Side-chain replacements in a minibinder against an actinomycete acetyltransferase

The target was an acetyltransferase from Actinomycetes.

Target sequence: MWTINPVPVTDPAAQAILRAYLDDVASRYYGRPATVAELDTAMADDPSDDLVPPTGLFLLARSHDGVTGCVGIRVLDVTTAELTRMFVLPGARGRGGGDQLLRAAETAAQALGRERMRLDTRHDLVEARGLYAKHGYREIEAPEQRLYADHWFEKRLALGRQV

Starting binder sequence: MSVEELMKIAEKFKEQDSLPMYSLYFKIYDYSQSKDPKLREKLAKKITDSILKNIEEVLEILKQ

This is the structural model for those sequences.
């Protein structure tokens, strides 16, 4: 069972898993392990420093064995959040971690008053697209041009959960 | 009280490792940034409800 809680994005554990996330994404793109230089460039080109209030939030997942995954939320406007940094460490995969992280991100976005979750993904990240489809995300027309944003998804979030 | 004064108070909520307090912070922030009277009214009600629901945590933070 995982506990999934907000943490400062500057926390050492947060920075470590964000580096692992970018390594995974970059290595899948190249079809080989990313080099240290490539990873350093990716970290600089795609920073996570906006995943703090008021622009966002960063969630870290832990089990009794340590960190297992993460997910970030960017605030796009008063109604819409963007899901980003969805990642499960390789050793923690195959146990529904992606489902838990996505639900936690949706709960957090709802708590922040957002009515809609949006995201993009690359065409080669097939597992992620399956996860989003399973959770009721619908593919939409690209709302903007973004490098490596091959597919866009959106889900309307219920705001009546505060009863 | 002014919006600036409200935001100074809200900063205390942002520095907690607490989703309810982050949620309260975001509502106050959205209120401070909005010019729409209908949205401001909706947010004011949500801020009040959030404070009342979390009154003990809010009071403890404000004592510091």
């Amino acid at each position: 069972m995982w506990t999934i809680n907000p943490v400062p994005v500057t926390d050492p554990a947060a920075q470590a898993i964000l580096r692992a996330y970018l390594d995974d994404v970059a290595s899948r793109y190249y079809g080989r392990p990313a080099t240290v230089a490539e990873l350093d460039t990716a970290m600089a080109d795609d920073p996570s420093d906006d995943l703090v209030p008021p622009t966002g939030l960063f969630l870290l997942a832990r089990s009794h064995d340590g960190v297992t995954g993460c997910v970030g939320i960017r605030v796009l406007d008063v109604t819409t959040a963007e899901l980003t940094r969805m990642f499960v460490l390789p050793g923690a995969r195959g146990r529904g971690g992606g489902d838990q992280l996505l639900r936690a991100a949706e709960t957090a976005a709802q708590a922040l008053g957002r009515e809609r979750m949006r995201l993009d993904t690359r065409h080669d990240l097939v597992e992620a697209r399956g996860l989003y489809a399973k959770h009721g995300y619908r593919e939409i027309e690209a709302p903007e041009q973004r490098l490596y944003a091959d597919h866009w998804f959106e889900k309307r979030l219920a705001l009546g959960r505060q009863v | 009280m002014s919006v600036e004064e409200l935001m100074k108070i809200a900063e205390k909520f942002k520095e907690q490792d607490s989703l309810p307090m982050y949620s309260l912070y975001f509502k106050i922030y959205d209120y401070s940034q909005s010019k729409d009277p209908k949205l401001r009214e909706k947010l004011a009600k949500k801020i009040t409800d959030s404070i009342l629901k979390n009154i003990e945590e809010v009071l403890e933070i404000l004592k510091q």

All structures and binding changes described here were computed, not measured.

Trial 1 made the replacements K14Q and F26R in the starting binder, the first baseline, and the variant was predicted to bind less tightly. K14, in the binder's first helix, had rested against target P53, while F26, in its second helix, had contacted target P53, P54, V75 and L112. The variant could not be placed reliably on the target. A charged arginine probably suited that nonpolar patch poorly, although the two replacements were not separated.

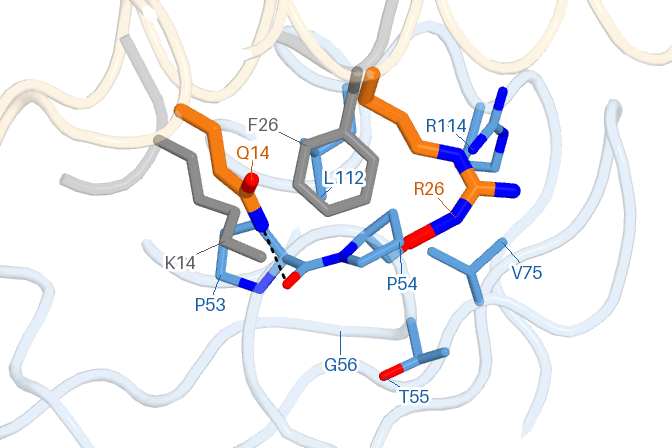
F26R and K14Q near target P53, P54, V75 and L112, with old side chains in gray, new ones in orange and target residues in blue. Throughout, dashed lines are the polar contacts of just the one model drawn; the text follows the consensus of the predictions, so the two can differ.

Trial 2 introduced S23W, and affinity was estimated to be lower than the baseline's. The small serine in the second helix had lain against target A111 and hydrogen-bonded to its backbone. With tryptophan, no dependable binding arrangement emerged, suggesting that this close approach left too little room for a double ring.

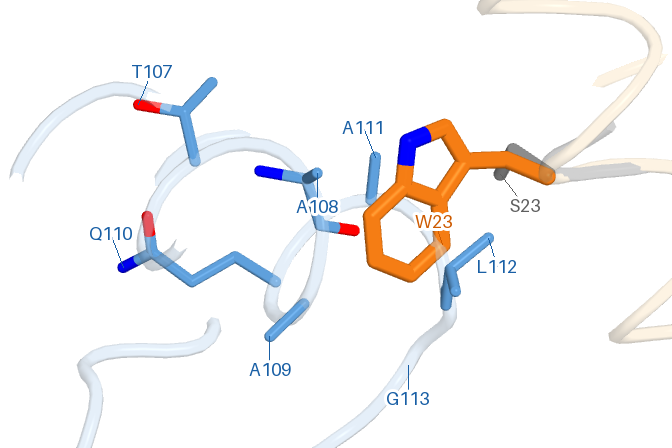
S23W laid onto the earlier design's pose, near target A108, A111 and L112.

Trial 3 tried D17N, and the computed verdict was strongly beneficial. The aspartate, in the loop between the binder's first two helices, had only grazed target P8, whereas asparagine settled against it. The two side chains are similar in size, so removing the charge may have eased the approach to the nonpolar proline ring. This variant became the baseline.

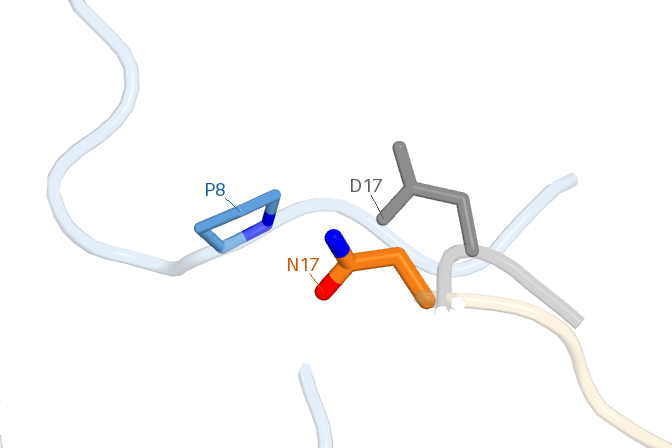
D17N beside target P8.

In trial 4, with K14Y, Y29I and K42Y present, predicted binding was greatly diminished. Binder K14 and Y29 had leaned on target P53 and P54, respectively, while K42, in the third helix, had no stable contact. The variant's position on the target was uncertain. Aromatic rings often stack well on proline, so losing Y29 was one plausible cause among the three.

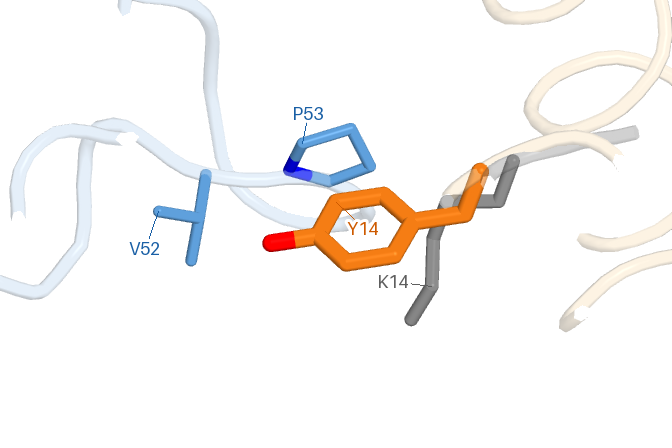
K14Y near target V52 and P53.

Trial 5 made S23A, which was expected to come out level with the baseline if tested. Alanine gave up the hydrogen bond to the backbone of target A111 but still nestled against that residue. The serine hydroxyl therefore seemed dispensable when the side chain stayed small. The baseline was unchanged.

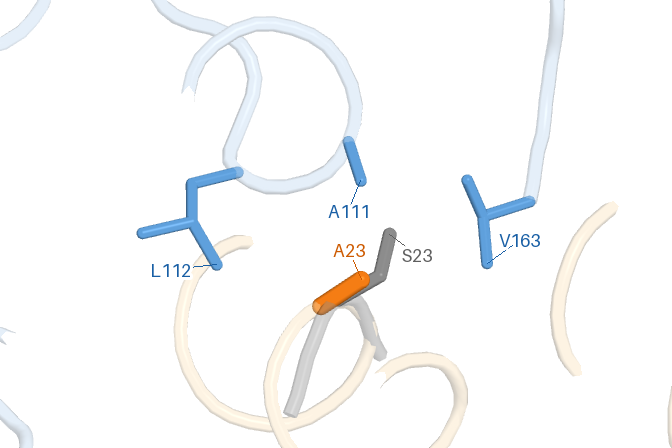
S23A near target A111, L112 and V163.

Trial 6 combined Y22I with S23A, and the variant was predicted to bind more tightly than the baseline. In the second helix, isoleucine kept the tyrosine's contacts with target P6 and L57 but no longer reached P53. Binder A23 stayed against target A111, and binder K53, in the third helix, gained a contact with target V163. Since S23A alone had made little difference, the gain probably came from Y22I, whose compact aliphatic side chain may have fitted this nonpolar spot better. Both replacements entered the baseline.

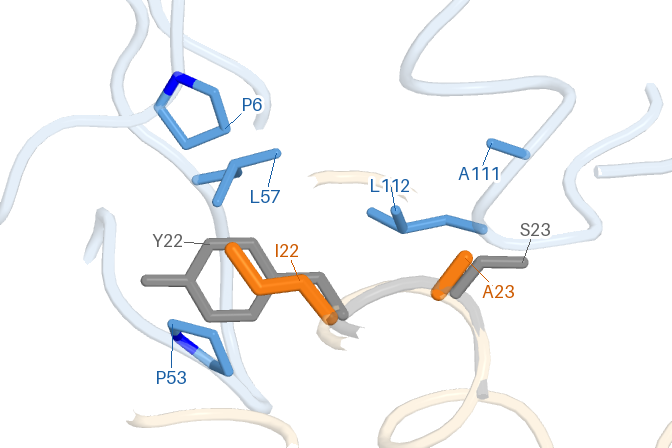
Y22I and S23A near target P6, P53, L57 and A111.

Trial 7 paired F26S with N54L, and estimated affinity fell far below the baseline's. Serine still touched target L112 and formed a hydrogen bond to R114, but the phenyl ring's contacts with target P53, P54 and V75 were gone. Binder position 54 lost only a faint touch on target V163, and binder I22 now reached target P53. The new contacts apparently could not make up for the nonpolar surface the ring had covered, though N54L may have contributed.

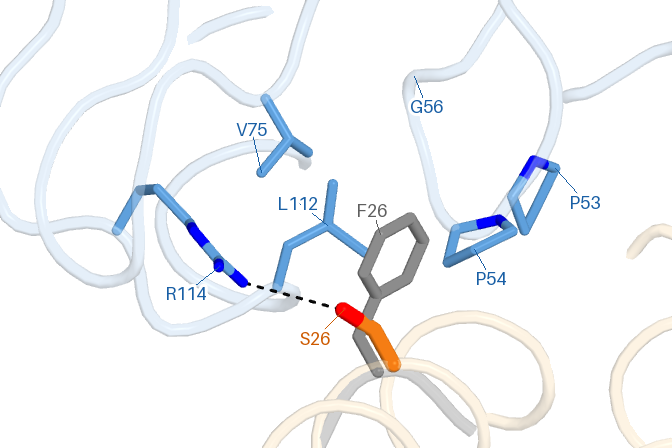
F26S among target P53, P54, V75, L112 and R114.

In trial 8, with A23I and Y25W present, modelled binding was sharply reduced. Both second-helix positions kept their partners, I23 meeting target A111 and W25 meeting target P53 and P54. However, binder L19 lost its contact with target A111, and binder K27 lost its hydrogen bond to that residue's backbone. Extra bulk at either replaced position may have propped the helix away from the surface.

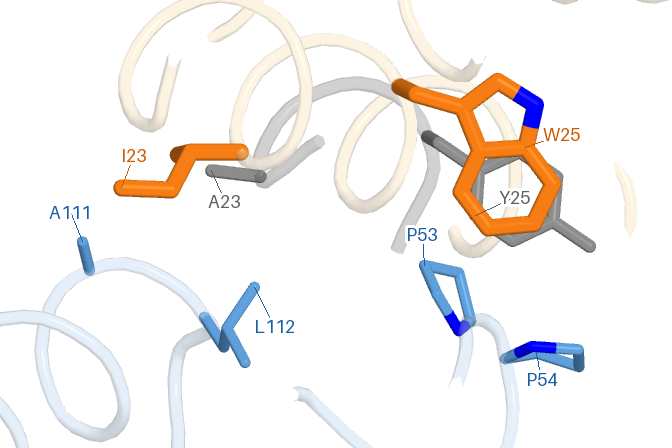
Y25W and A23I near target P53, P54, A111 and L112.

Trial 9 brought together K14V, N17V and K53N, a variant expected to finish far behind the baseline. V14 touched target P6 and V7 as well as P53, and binder E11 gained contacts with target P8 and T10, including a hydrogen bond to T10. Meanwhile binder position 17, which in this baseline only brushed target P6, lost that contact, as did binder position 53 with target V163 and binder L19 with target A108. The binder may have shifted toward its first helix at the expense of more useful packing elsewhere.

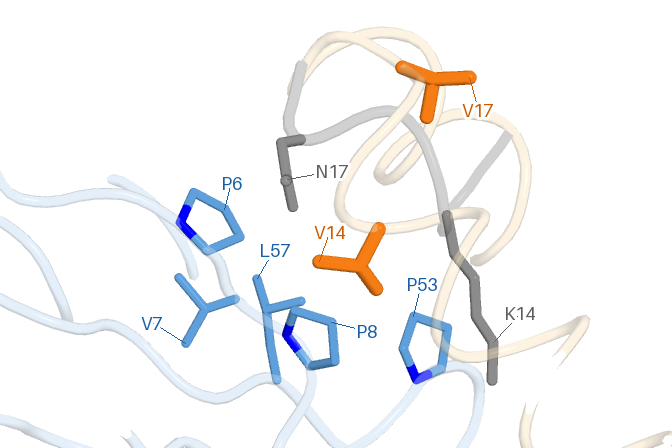
K14V and N17V near target P6, V7, P8 and P53, with the old binder laid onto the new pose.

Trial 10 made A23R and K27L, and the variant was predicted to bind far less tightly. Leucine could not supply the lysine's side-chain hydrogen bond to the backbone of target A111 and found no lasting partner. R23 formed its own bond to that backbone and binder K14 gained one to the backbone of target P53, while binder K53 left target V163. These exchanges did not readily explain so large a drop.

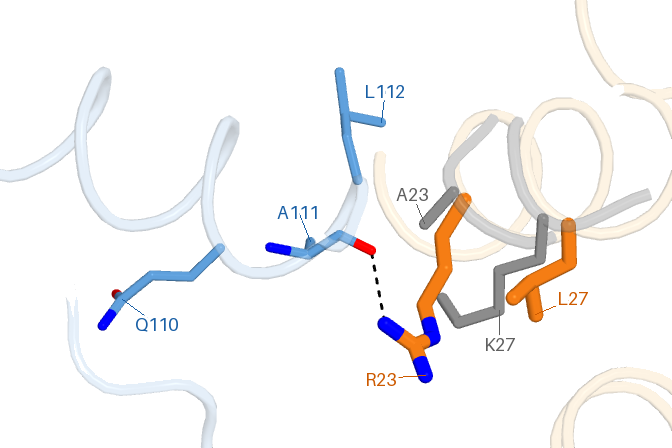
A23R and K27L near target Q110, A111 and L112.

Trial 11 paired N17S with D30E, and affinity was estimated to be lower than the baseline's. S17 only skimmed target N5 and P6, and E30, in the second helix, preserved the aspartate's salt bridge with target R114. Again binder K14 bonded to the backbone of target P53 and binder K53 lost target V163. The longer glutamate may have cost more to hold in place, but the contacts gave no clear cause.

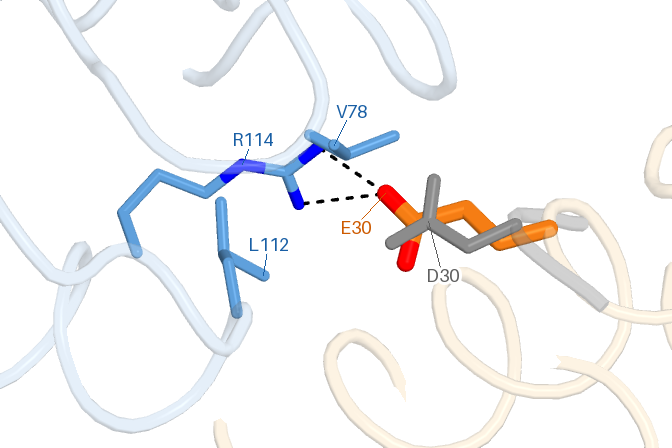
D30E near target V78, L112 and R114.

Trial 12 tried A23M, Y29W and D30R, and the computed verdict was strongly detrimental. The original residues had met target A111, P54 and R114, respectively, and no trustworthy complex was obtained for the variant. D30R put a positive charge where a negative one had paired with the target's arginine, so repulsion was a reasonable suspect, as was the added bulk at the other two positions.

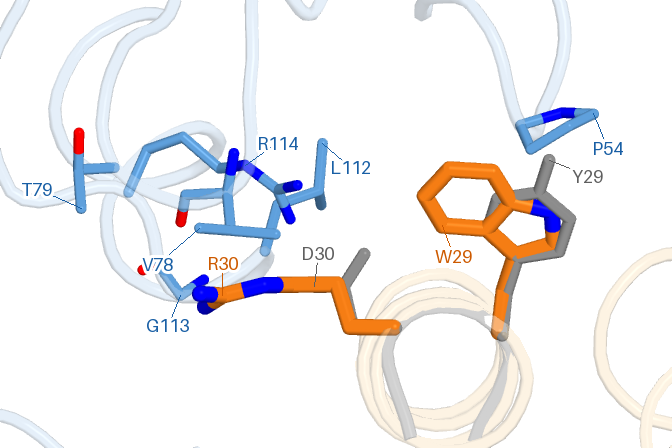
D30R and Y29W laid onto the earlier design's pose, near target P54, V78 and R114.

In trial 13, with L19K, F26S and K42R present, predicted binding was much weaker. Binder L19, early in the second helix, had covered target A108 and A111, F26 had occupied the patch around target V75 and L112, and K42 had scarcely reached target E115. The variant had no well-defined placement. Making two hydrophobic contact residues polar seemed a likelier cause than the conservative change at position 42.

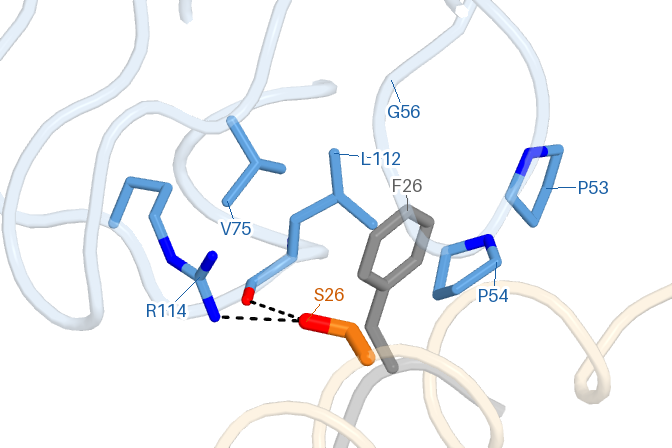
F26S with target P53, P54, V75 and L112.

Trial 14 made K14R alone, which was expected to run about even with the baseline. Arginine stayed against target P53 and added a hydrogen bond to its backbone, while binder K53 lost its contact with target V163. The changes may have offset each other, or the bond may have been worth little in competition with water. The baseline kept its lysine.

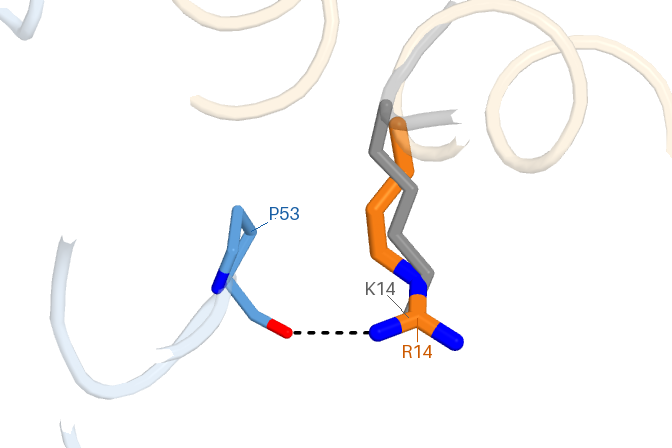
K14R beside target P53.

Trial 15 combined K14R, N17T and I22V, and the variant was predicted to bind more tightly than the baseline. R14 again touched target P53 and bonded to its backbone. T17 sat against target P6, which asparagine had only brushed, and the smaller V22 retained target P6 and L57. Binder L19 also reached target T107. As K14R alone had been neutral, the short, branched side chains at 17 and 22 may have allowed closer seating, but their shares could not be separated. All three replacements entered the baseline.

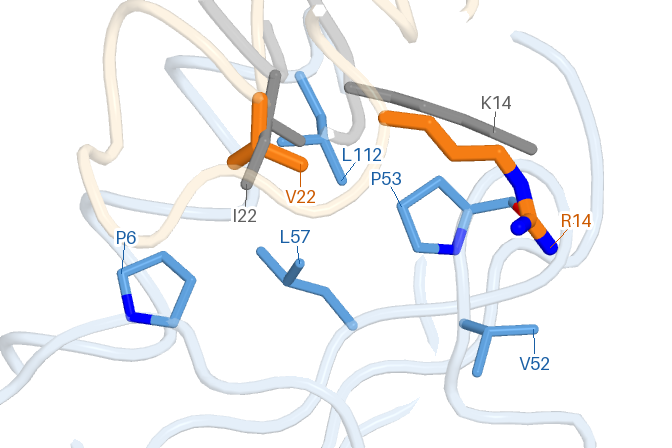
I22V and K14R near target P6, P53 and L57.

Trial 16 introduced E15M, A23Y and Y29I, and estimated affinity was far lower than the new baseline's. Binder loop residue E15 had made only glancing contact with target P8, whereas A23 and Y29 had rested on target A111 and P54. The variant could not be positioned with confidence. Crowding at position 23 would agree with S23W, though removing the ring at 29 could also have mattered.

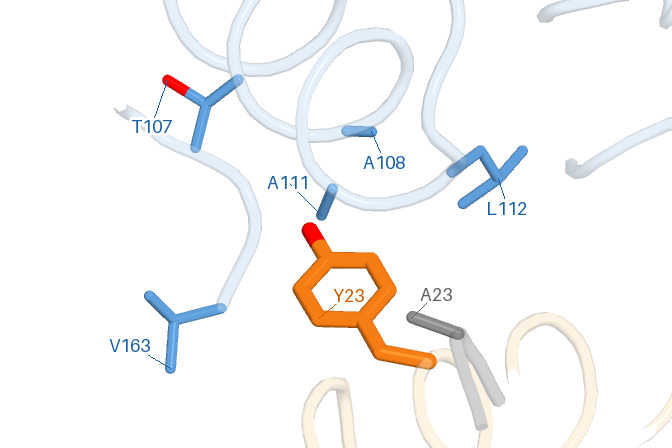
A23Y near target T107, A108, A111 and L112.

Trial 17 tried L19K with Y25M, and the predicted effect was strongly detrimental. Binder L19 had by now been in contact with target P6, T107, A108 and A111, and Y25 had lain across target P53 and P54. No reliable arrangement was found for the variant. Burying a lysine's charge on a largely nonpolar surface was probably costly, and flexible methionine may have replaced the flat ring poorly.

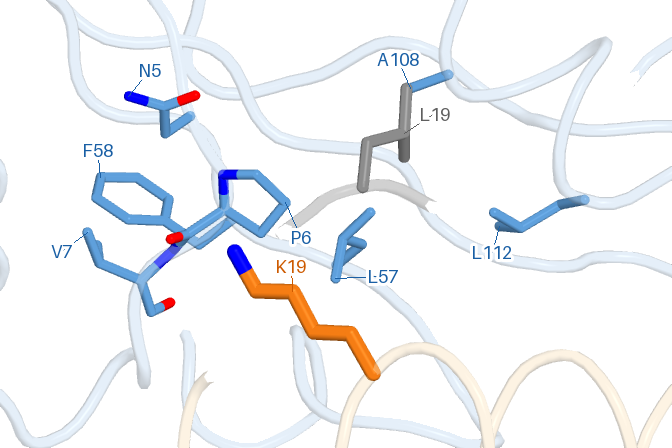
L19K laid onto the earlier design's pose, near target P6, L57 and A108.

In trial 18, with S18L, P20V and K53I present, modelled binding was greatly diminished. Binder S18 had hardly touched target P6, P20 had no regular partner, and K53 had rested on target V163. The variant's placement was uncertain, and these modest contacts explained little. Serine and proline often help start a helix, so the replacements may have disturbed the beginning of the binder's second helix.

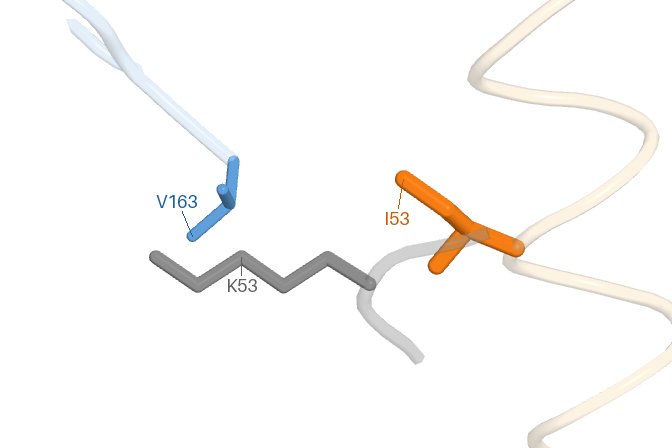
K53I laid onto the earlier design's pose, beside target V163.

Trial 19 made T17L and K27M, a variant expected to come out behind the baseline. L17 met target P8 instead of P6, and M27 only grazed target A111, without the backbone hydrogen bond. Binder L19 and V22 both lost target P6, and L19 also lost target T107. Binder L39 gained target V78 and binder K53 bonded to the backbone of target Q162, but these additions apparently did not repay the looser fit around target P6 and A111.

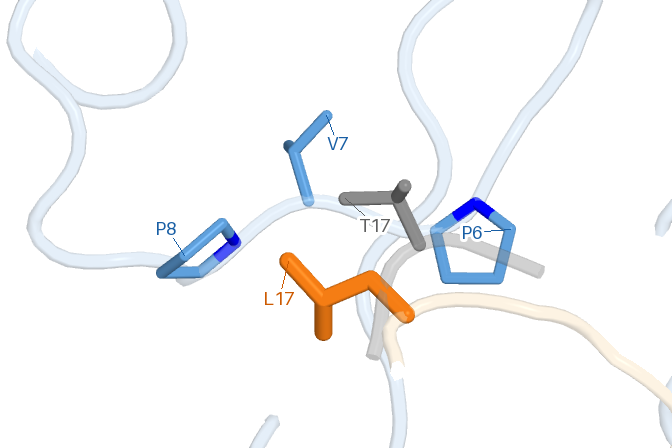
T17L near target P6, V7 and P8.

The best design overall was that of trial 15. It differed from the start by K14R, D17T, Y22V and S23A, and was predicted to bind far more tightly, with a confidently modelled interface.

Final binder sequence: MSVEELMKIAEKFREQTSLPMVALYFKIYDYSQSKDPKLREKLAKKITDSILKNIEEVLEILKQ

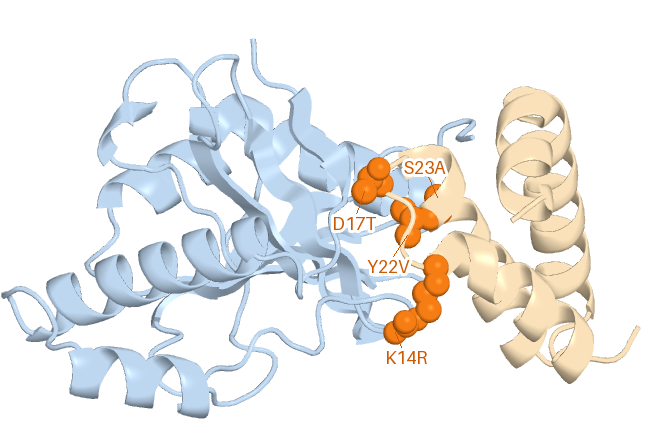
The whole final complex, with the target in pale blue, the binder in pale orange and side chains that differ from the start as orange spheres.

The predictions favored a binder whose second helix laid a closely fitted, mostly nonpolar face on this target. That face had leucine at 19 against target P6, T107, A108 and A111, a compact branched residue at 22 against target P6 and L57, and alanine or serine at 23 against target A111. Binder Y25, F26 and Y29 covered the target's P53 and P54 pair, with F26 extending to target L57, V75 and L112.

Around this face, the favored designs kept binder K27 bonded to the backbone of target A111 and binder D30 paired with target R114. They had lysine or arginine at 14 beside target P53, and uncharged asparagine or threonine at 17 near target P6 and P8.

The predictions argued against bulk at binder position 23, polar or charged side chains at 19 and 26, aspartate at 17, and replacement of Y25, K27, Y29 or D30. Only the lessons at 17 and 23 in that set had support from single replacements, so the others remained inferences from combined changes. Added contacts or hydrogen bonds did not by themselves ensure better predicted binding, particularly when the central packing was disturbed.